# Fitting an antibody to a bacterial plasmid stabilization protein

The surface this antibody covers on its target, a bacterial plasmid stabilization protein, is rich in arginine and lysine. It spans strands, loops and a helical face that mixes polar and hydrophobic side chains.

Target sequence: MLVEYERSFLRDIKAIKDRNIKKDLENLILHVKKADSLHEIGQLKKISGYKDYYRIRIRNYRIGIKLKGETLIFIRVLPRKDIYRYFP

Starting antibody variable domains: VH: EVQLQQSGPELVKPGASVKISCKASGYTFTDYSMNWVKQSPEKSLEWIGEMDVDDGDTTYNQNFKAKATLTVDQSSSTAYMQLKSLTSEDSAVYYCARIYIGEDSSIYRGMDVWGTGTTVTVSS VL: DIQMTQSPASLSASVGATVTITCRTSENVNNSIAWYQQRQGKSPQLLVYAADKLEDGVPSRFSGSGSGTQYSLKINSLQSEDVARYYCQHRYLNFITFGGGTQLEIK

Here is the predicted structure of the unmutated complex.
């Protein structure tokens, strides 16, 4: 799958101090890039009430993703308590 | 004290469904995810899925997506797993187990508390 | 897909011996490894988490080690009460996988 990153996502990454979360995120992005279809990304969950918006859980973090054509756009990565105030 | 109390044994026929409960007590329910694990008669362990009981976010093992459905009743601190279209291969002991996901959960803490286990027997 | 190999499948040792059980993963799991003991007829119990951290109440003769793709559980001064089945487990990309297990017996 093709991936793109919004500036907000890159900013969110910089705010994460935990190397273990950053490593898990890197591994997730590599997994997404290797996948041939959304079906192969078992971590991906559609957000109810929004077309083409998805989330992935990593521990207490949530990753907000948008599908545009065949490209997954990474928009936010925030703690569970914060993500729903800012995403979608 | 922390406890995960599971529902009792089930004897069911092929093709039926069963719903197993896991009642949590003694801790802040939403600080932990609830997980389900199958133990075969050969003693292998297979993870079925994990639910964040606060927002219902669930991850399934691909092998169980068509078999298992995880639900929760937050008000009673009770997690459920429904198994459908049962066959003899589903005969096993099923455990619930919690994993810490609250504040400062960057370190993987494992399944520190396991339920009492629920034996499911599918007989013809 | 993360492959996980636990070895040995069975192990027999004398009281007082030191034994080691090994888990290998096909990818770096970033120390997201746990070890469990299951005595016959009981639920599994956590021994070690985060590769090397001992769970409260677990005897200090148990220890975990490793990094990257190889991890070990060590039991020093083996006691008869340590007869059980042992499992390693990892979490990777929200997926949880158990090792095949190791049956420990006293000879």
């Amino acid at each position: 799958m093709l991936v793109e990153y919004e500036r907000s996502f890159l900013r969110d990454i910089k705010a994460i101090k935990d190397r273990n979360i950053k490593k898990d995120l890197e591994n997730l992005i590599l997994h997404v890039k290797k996948a041939d279809s959304l079906h192969e990304i078992g971590q991906l969950k559609k957000i109810s009430g929004y077309k083409d918006y998805y989330r992935i859980r990593i521990r207490n973090y949530r990753i907000g993703i948008k599908l545009k054509g065949e490209t997954l756009i990474f928009i936010r990565v925030l703690p569970r308590k914060d993500i729903y105030r800012y995403f979608p | 004290e922390v406890q995960l109390q599971q529902s009792g044994p089930e004897l069911v026929k092929p093709g039926a469904s069963v719903k197993i409960s896991c009642k949590a007590s003694g801790y802040t329910f939403t600080d932990y995810s609830m997980n389900w694990v199958k133990q075969s008669p050969e003693k292998s362990l297979e993870w079925i899925g994990e639910m964040d009981v606060d927002d219902g976010d669930t991850t399934y093992n691909q092998n169980f997506k068509a078999k298992a459905t995880l639900t929760v009743d937050q008000s009673s601190s009770t997690a459920y797993m429904q198994l459908k279209s049962l066959t003899s291969e589903d005969s096993a002991v099923y455990y619930c187990a919690r994993i810490y996901i609250g504040e400062d959960s960057s370190i993987y803490r494992g399944m520190d508390v396991w339920g009492t286990g629920t034996t499911v027997t599918v007989s013809s | 897909d993360i492959q996980m190999t636990q070895s040995p499948a069975s192990l027999s040792a004398s009281v007082g011996a030191t034994v080691t059980i090994t888990c290998r993963t096909s990818e770096n799991v970033n120390n997201s490894i746990a070890w469990y003991q299951q005595r016959q007829g009981k639920s599994p119990q956590l021994l070690v988490y985060a590769a090397d951290k001992l769970e409260d109440g677990v005897p200090s003769r148990f220890s975990g080690s490793g990094s990257g793709t190889q991890y070990s559980l060590k039991i020093n001064s083996l006691q008869s009460e340590d007869v059980a089945r042992y499992y390693c487990q990892h979490r990777y990309l929200n997926f949880i996988t158990f090792g095949g297990g190791t049956q420990l017996e006293i000879k």

Binder residues carry H: for the heavy chain or L: for the light chain, and target residues have no prefix. Numbering is sequential along each chain rather than by an antibody scheme. All structures and outcomes here are model predictions, untested by experiment.

## Candidate 1: H:S106W

The H:S106W form is predicted to grip the target less tightly than the starting design, our initial baseline. In the third heavy-chain binding loop, CDR-H3, the serine rests against D18 and makes a backbone hydrogen bond with R59. Tryptophan cannot be placed reliably, perhaps because it is too bulky.

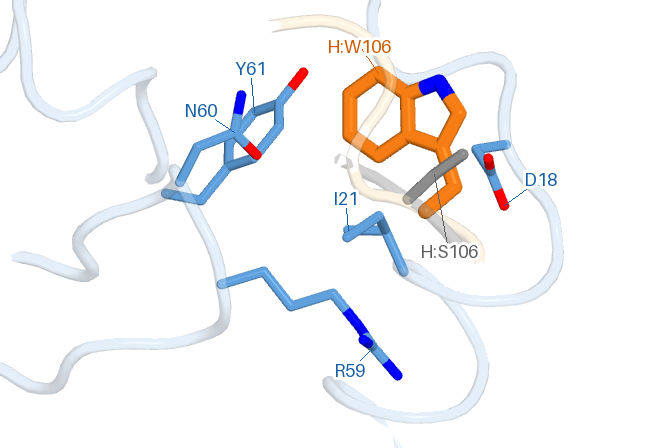
H:S106W near D18, R59 and N60, with the old side chain gray, the new one orange and target residues blue. The close-ups each come from a single predicted structure, whose polar contacts are dashed; the discussion ignores those that don't recur across predictions.

## Candidate 2: H:D54Y and L:R91Y

Introducing H:D54Y and L:R91Y greatly raises predicted affinity, and both enter the baseline. In CDR-H2, tyrosine lies against R80 and K81, where aspartate touched only R80. In CDR-L3, an arginine pressed against the similarly charged R59 gives way to a tyrosine that grazes R57.

Less repulsion and broader packing plausibly outweigh the lost salt bridge between H:E103 and K81, though neither substitution can take the credit alone.

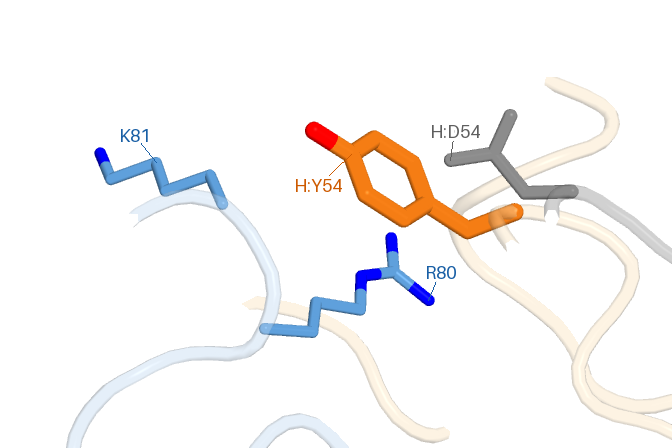
H:D54Y beside R80 and K81.

## Candidate 3: H:Y54H and H:S106Y

The modelled effect of H:Y54H with H:S106Y is reduced binding, so the baseline stands. The smaller histidine ring keeps R80 but loses K81, while H:Y106 trades the backbone bond with R59 for contact with D18. H:I101 also leaves R59, and the restored H:E103 bridge to K81 apparently cannot compensate.

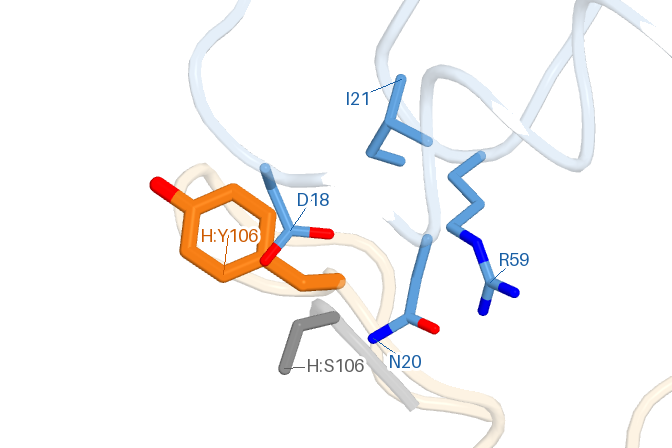
H:S106Y among D18, N20, I21 and R59.

## Candidate 4: H:S105N and L:Y92N

In complex with the target, the variant with H:S105N and L:Y92N is predicted to bind less favorably than the baseline. H:N105 keeps its backbone bond with R59 and adds a hydrogen bond to N60, but neighboring H:S106 loses its own bond with R59. L:N92 gives up the tyrosine's faint contact with N27.

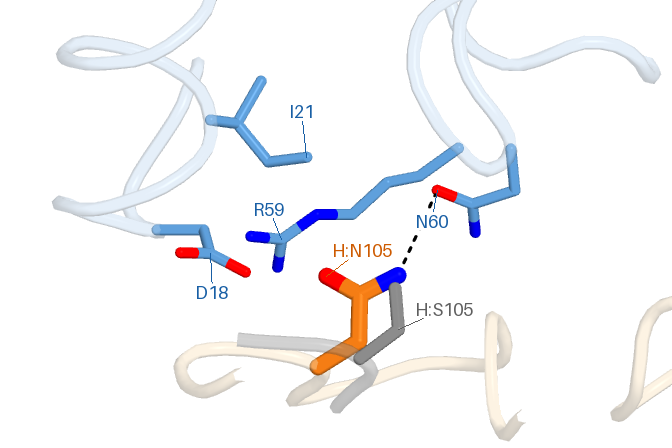
H:S105N near D18, R59 and N60.

## Candidate 5: H:D55E and H:S106N

The form carrying H:D55E and H:S106N is expected to grip less tightly. The longer glutamate bridges to R55 as well as R62, and asparagine adds contacts with D18 and I21 while retaining R59.

Despite further gains elsewhere, H:T30 loses its backbone bond with R80, H:D52 its packing against R80, and H:Y54 its contact with K81. Those losses may matter more, and neither substitution is kept.

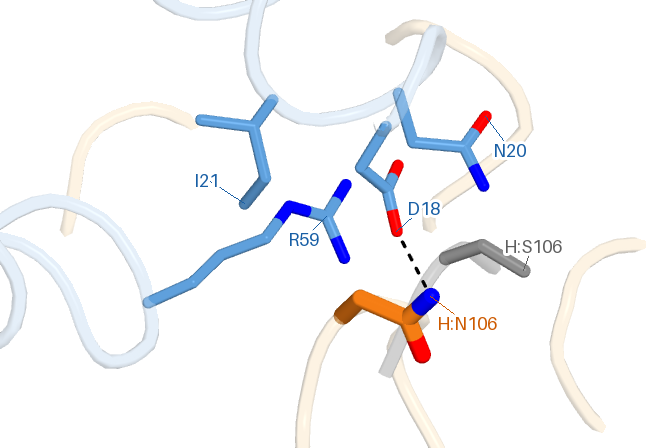
H:S106N with D18, N20, I21 and R59.

## Candidate 6: H:D52S and L:N94E

Introducing H:D52S and L:N94E sharply lowers predicted affinity. Serine in CDR-H2 touches R57 but surrenders the aspartate's salt bridges to R62 and R80. In CDR-L3, glutamate pairs with the R57 side chain, replacing the asparagine's hydrogen bond to that residue's backbone. Either loss could be responsible.

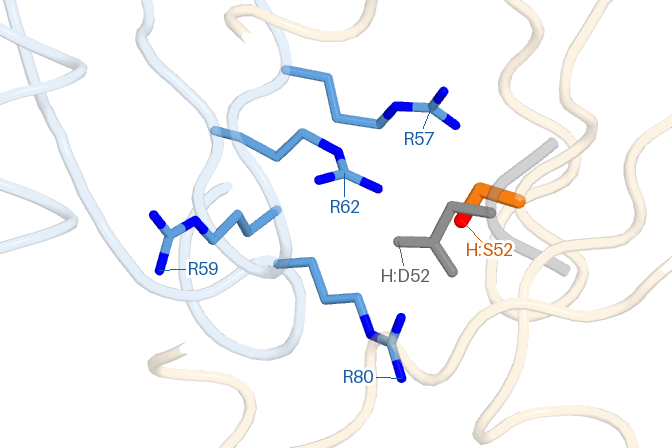
H:D52S among R57, R59, R62 and R80.

## Candidate 7: H:D52S and H:T58V

The computed effect of H:D52S with H:T58V is roughly neutral, leaving the baseline unchanged. Serine again loses the bridges to R62 and R80, but H:D31 now pairs with R80. Valine preserves the bond with K45, which runs through the backbone.

This points to L:N94E as the likelier problem in candidate 6, although H:T58V could be compensating here.

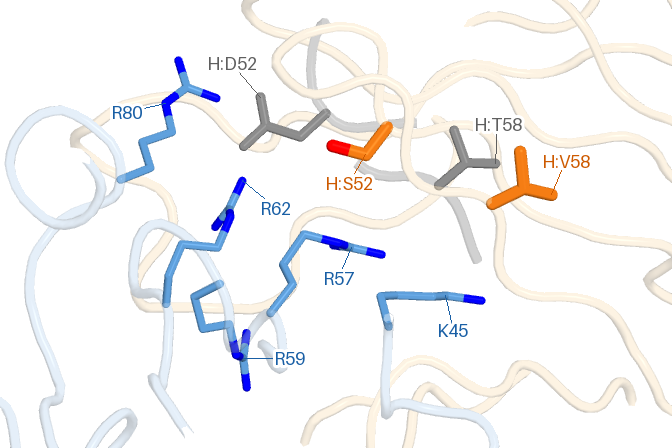
H:D52S and H:T58V with K45, R57, R62 and R80.

## Candidate 8: H:Y100P

The H:Y100P variant is predicted to bind more favorably and becomes the baseline. Neither residue at this CDR-H3 position touches the target consistently, so contacts do not explain the gain. Proline restricts backbone motion and may steady a useful loop shape.

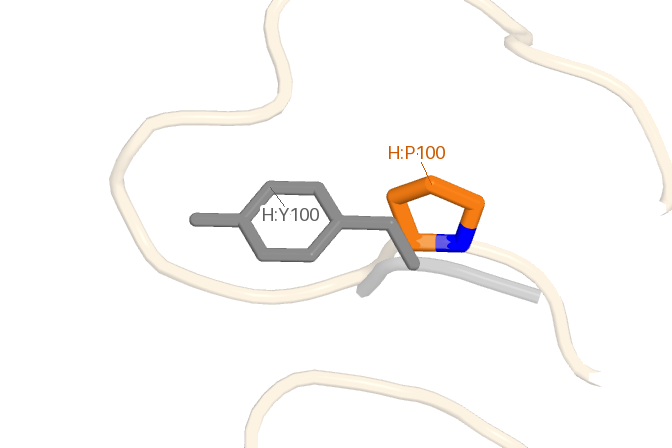
H:Y100P, with no target residue close enough to draw.

## Candidate 9: H:I107N and L:N30D

The form with H:I107N and L:N30D is predicted to grip more tightly, and both substitutions are carried forward. In CDR-L1, aspartate keeps the asparagine's packing against K23 while adding a salt bridge to it and a hydrogen bond to N27. H:N107 only brushes N20 and R59, as isoleucine did. The new charge pair is a plausible cause, but it is not tested alone.

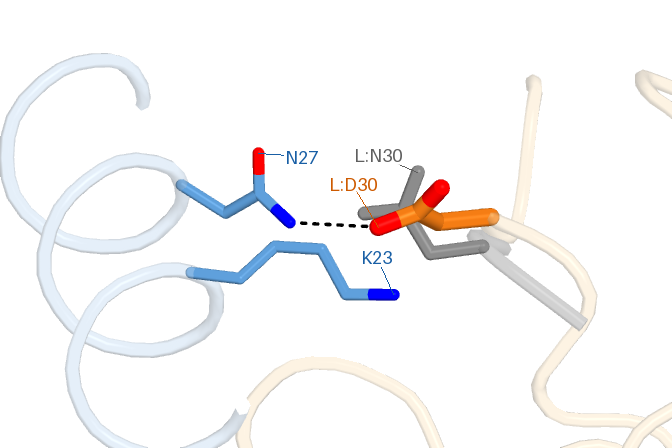
L:N30D beside K23 and N27.

## Candidate 10: H:T30K and H:I101F

Introducing H:T30K and H:I101F greatly lowers modelled affinity. The CDR-H1 lysine keeps the backbone bond with R80 but brings positive charge toward a positive surface. Phenylalanine extends the isoleucine's packing from R59 to R57, while H:D57 loses packing against R62 and L:D30 its bridge to K23. Repulsion, crowding or both may be at work.

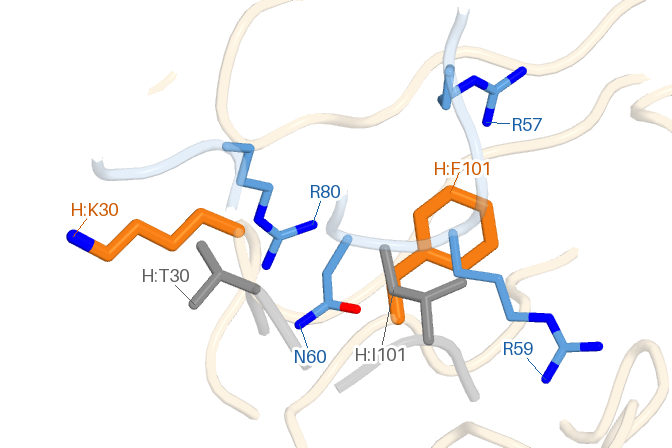
H:I101F and H:T30K with R57, R59, N60 and R80.

## Candidate 11: H:E50D and L:L93S

Judged against the baseline, the predicted effect of H:E50D with L:L93S is a large reduction in binding. The shorter heavy-chain acid still pairs with R57. Leucine, however, nestles against N27, L28 and H31 and makes a backbone bond with Q43, whereas serine merely skims D24 and N27.

Uncovering that helical patch probably hurts, though H:D57 also loses its R57 bridge, and H:I101 and H:S106 let go of R59.

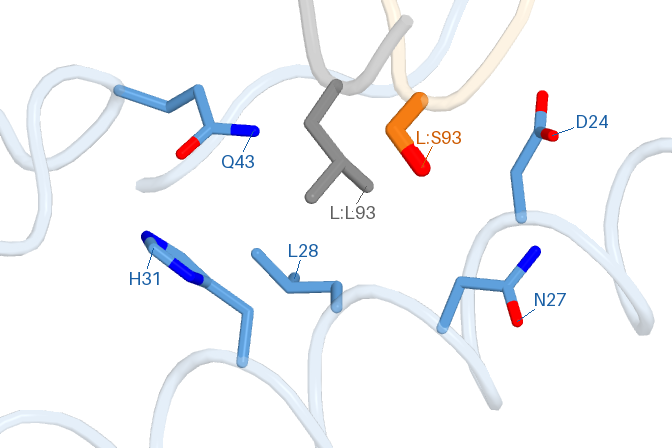
L:L93S near N27, L28, H31 and Q43.

## Candidate 12: L:N94T and L:F95M

The variant with L:N94T and L:F95M is computed to bind less favorably than the baseline. Threonine loses the hydrogen bond to the R57 backbone, and methionine only grazes Q43, where phenylalanine covered G42 and Q43. A flexible chain may fit this loop less well than a flat ring.

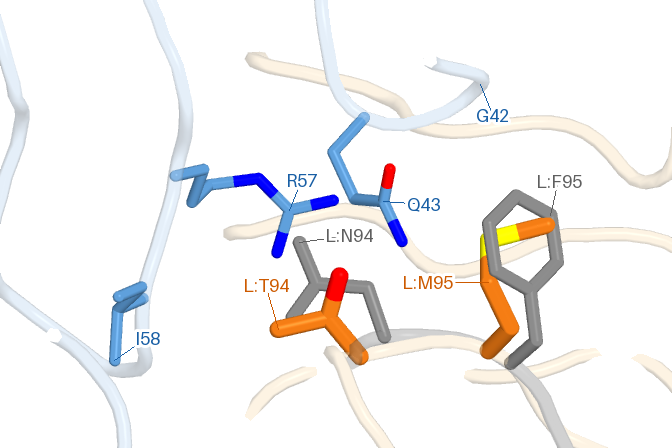
L:N94T and L:F95M with G42, Q43, R57 and I58.

## Candidate 13: H:Y54Q and L:D30Q

The form bearing H:Y54Q and L:D30Q is expected to grip far less tightly. H:Q54 gains a hydrogen bond to R80 but no longer reaches K81. L:Q30 still touches K23, without the salt bridge or the bond to N27. Glutamine offers neither a ring's broad face nor an acid's charge, which may explain the drop.

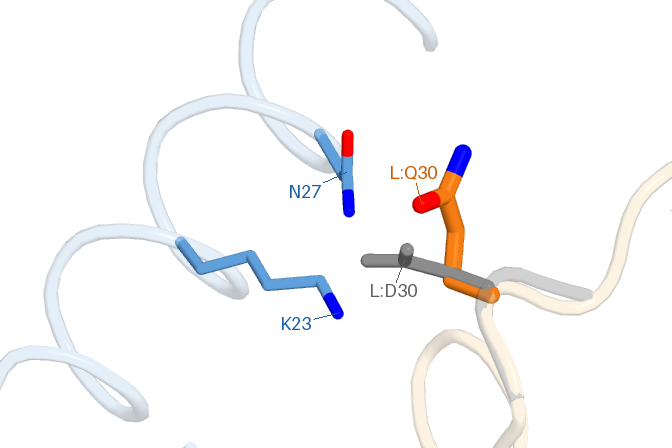
L:D30Q beside K23 and N27.

## Candidate 14: H:S106R and L:L93Y

Introducing H:S106R and L:L93Y steeply lowers computed affinity. Arginine loses the serine's backbone bonds with N20 and R59 and finds no lasting partner. Tyrosine retains L28 and H31 but loses N27 and the bond with Q43, suggesting that leucine's shape suits this patch better.

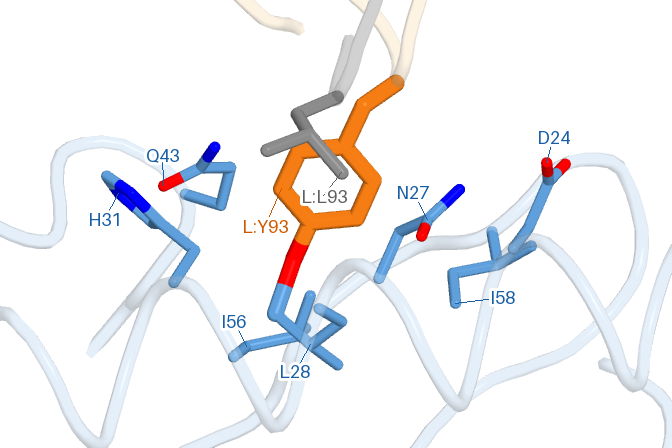
L:L93Y near N27, L28, H31 and Q43.

## Candidate 15: H:D52E and L:N94H

The modelled effect of H:D52E with L:N94H is a large loss of binding. In the baseline, the aspartate pairs with R62 and R80, and the asparagine holds the R57 backbone. Both replacements are larger, but their positions are too uncertain for contacts to explain the result.

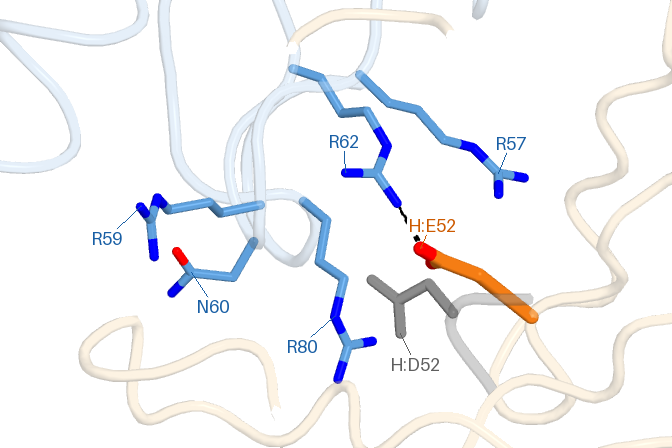
H:D52E near R57, R62 and R80.

## Candidate 16: H:T59F

In complex with the target, the H:T59F variant is expected to bind less favorably than the baseline. This CDR-H2 substitution exchanges a hydrogen bond to R57 for packing against G42 and Q43. L:F95 loses Q43, suggesting that the rings compete for space, and H:D57 loses its bridge to R57.

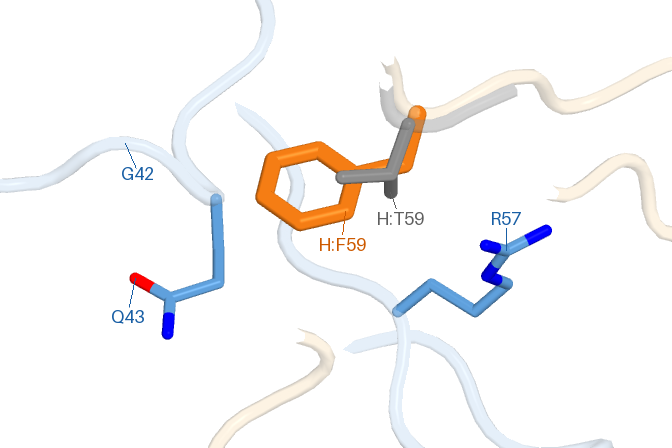
H:T59F with G42, Q43 and R57.

## Candidate 17: H:D57Q and L:F95Y

The form with H:D57Q and L:F95Y is predicted to grip less tightly. The CDR-H2 aspartate forms salt bridges with K45, R55, R57 and R62, which neutral glutamine only brushes. L:Y95, just a hydroxyl larger than phenylalanine, slips away from G42 and Q43. New contacts with Y84 and K81 elsewhere do not appear to cover the cost.

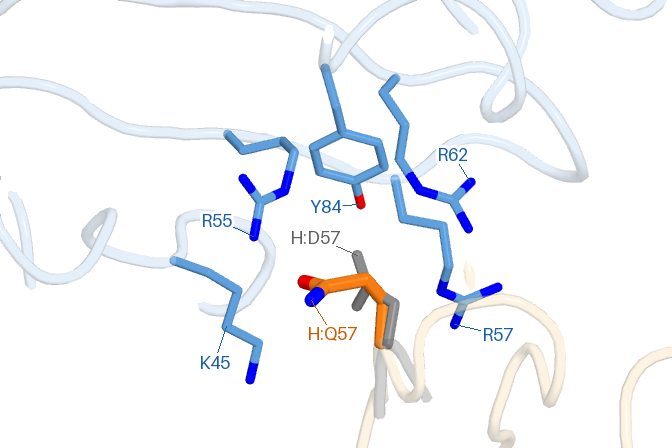
H:D57Q among K45, R55, R57, R62 and Y84.

## The resulting design

The best design is candidate 9, which carries H:D54Y, H:Y100P, H:I107N, L:N30D and L:R91Y and is predicted to bind far better than the start.

Final sequence: VH: EVQLQQSGPELVKPGASVKISCKASGYTFTDYSMNWVKQSPEKSLEWIGEMDVYDGDTTYNQNFKAKATLTVDQSSSTAYMQLKSLTSEDSAVYYCARIPIGEDSSNYRGMDVWGTGTTVTVSS VL: DIQMTQSPASLSASVGATVTITCRTSENVDNSIAWYQQRQGKSPQLLVYAADKLEDGVPSRFSGSGSGTQYSLKINSLQSEDVARYYCQHYYLNFITFGGGTQLEIK

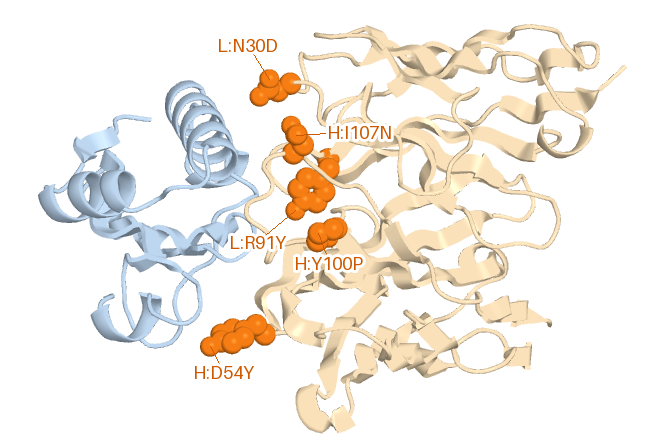
The final complex, with the target pale blue, the binder pale orange and the changed side chains as orange spheres.

## What this target wants

The predictions favor acids facing the target's positive charges: H:E50 at R57, H:D55 at R62, H:D57 within the basic cluster, and L:D30 at K23. H:D52 joins this network, though serine is tolerated there alongside H:T58V. They also favor an aromatic H:Y54 across R80 and K81 together with an uncharged L:Y91, and proline at H:100, away from the contact surface.

The modelled packing favors moderately sized hydrophobic residues: L:L93 on the helix, L:F95 over G42 and Q43, and H:I101 against R59. Small polar residues suit the hydrogen-bonding positions H:T59, H:S106 and L:N94. Most of these preferences come from paired substitutions, and only those at H:59, H:100 and H:106 have single-substitution support.

The models argue against positive charge near the arginines, bulky side chains at H:59 or H:106, and new contacts gained at the expense of established ones.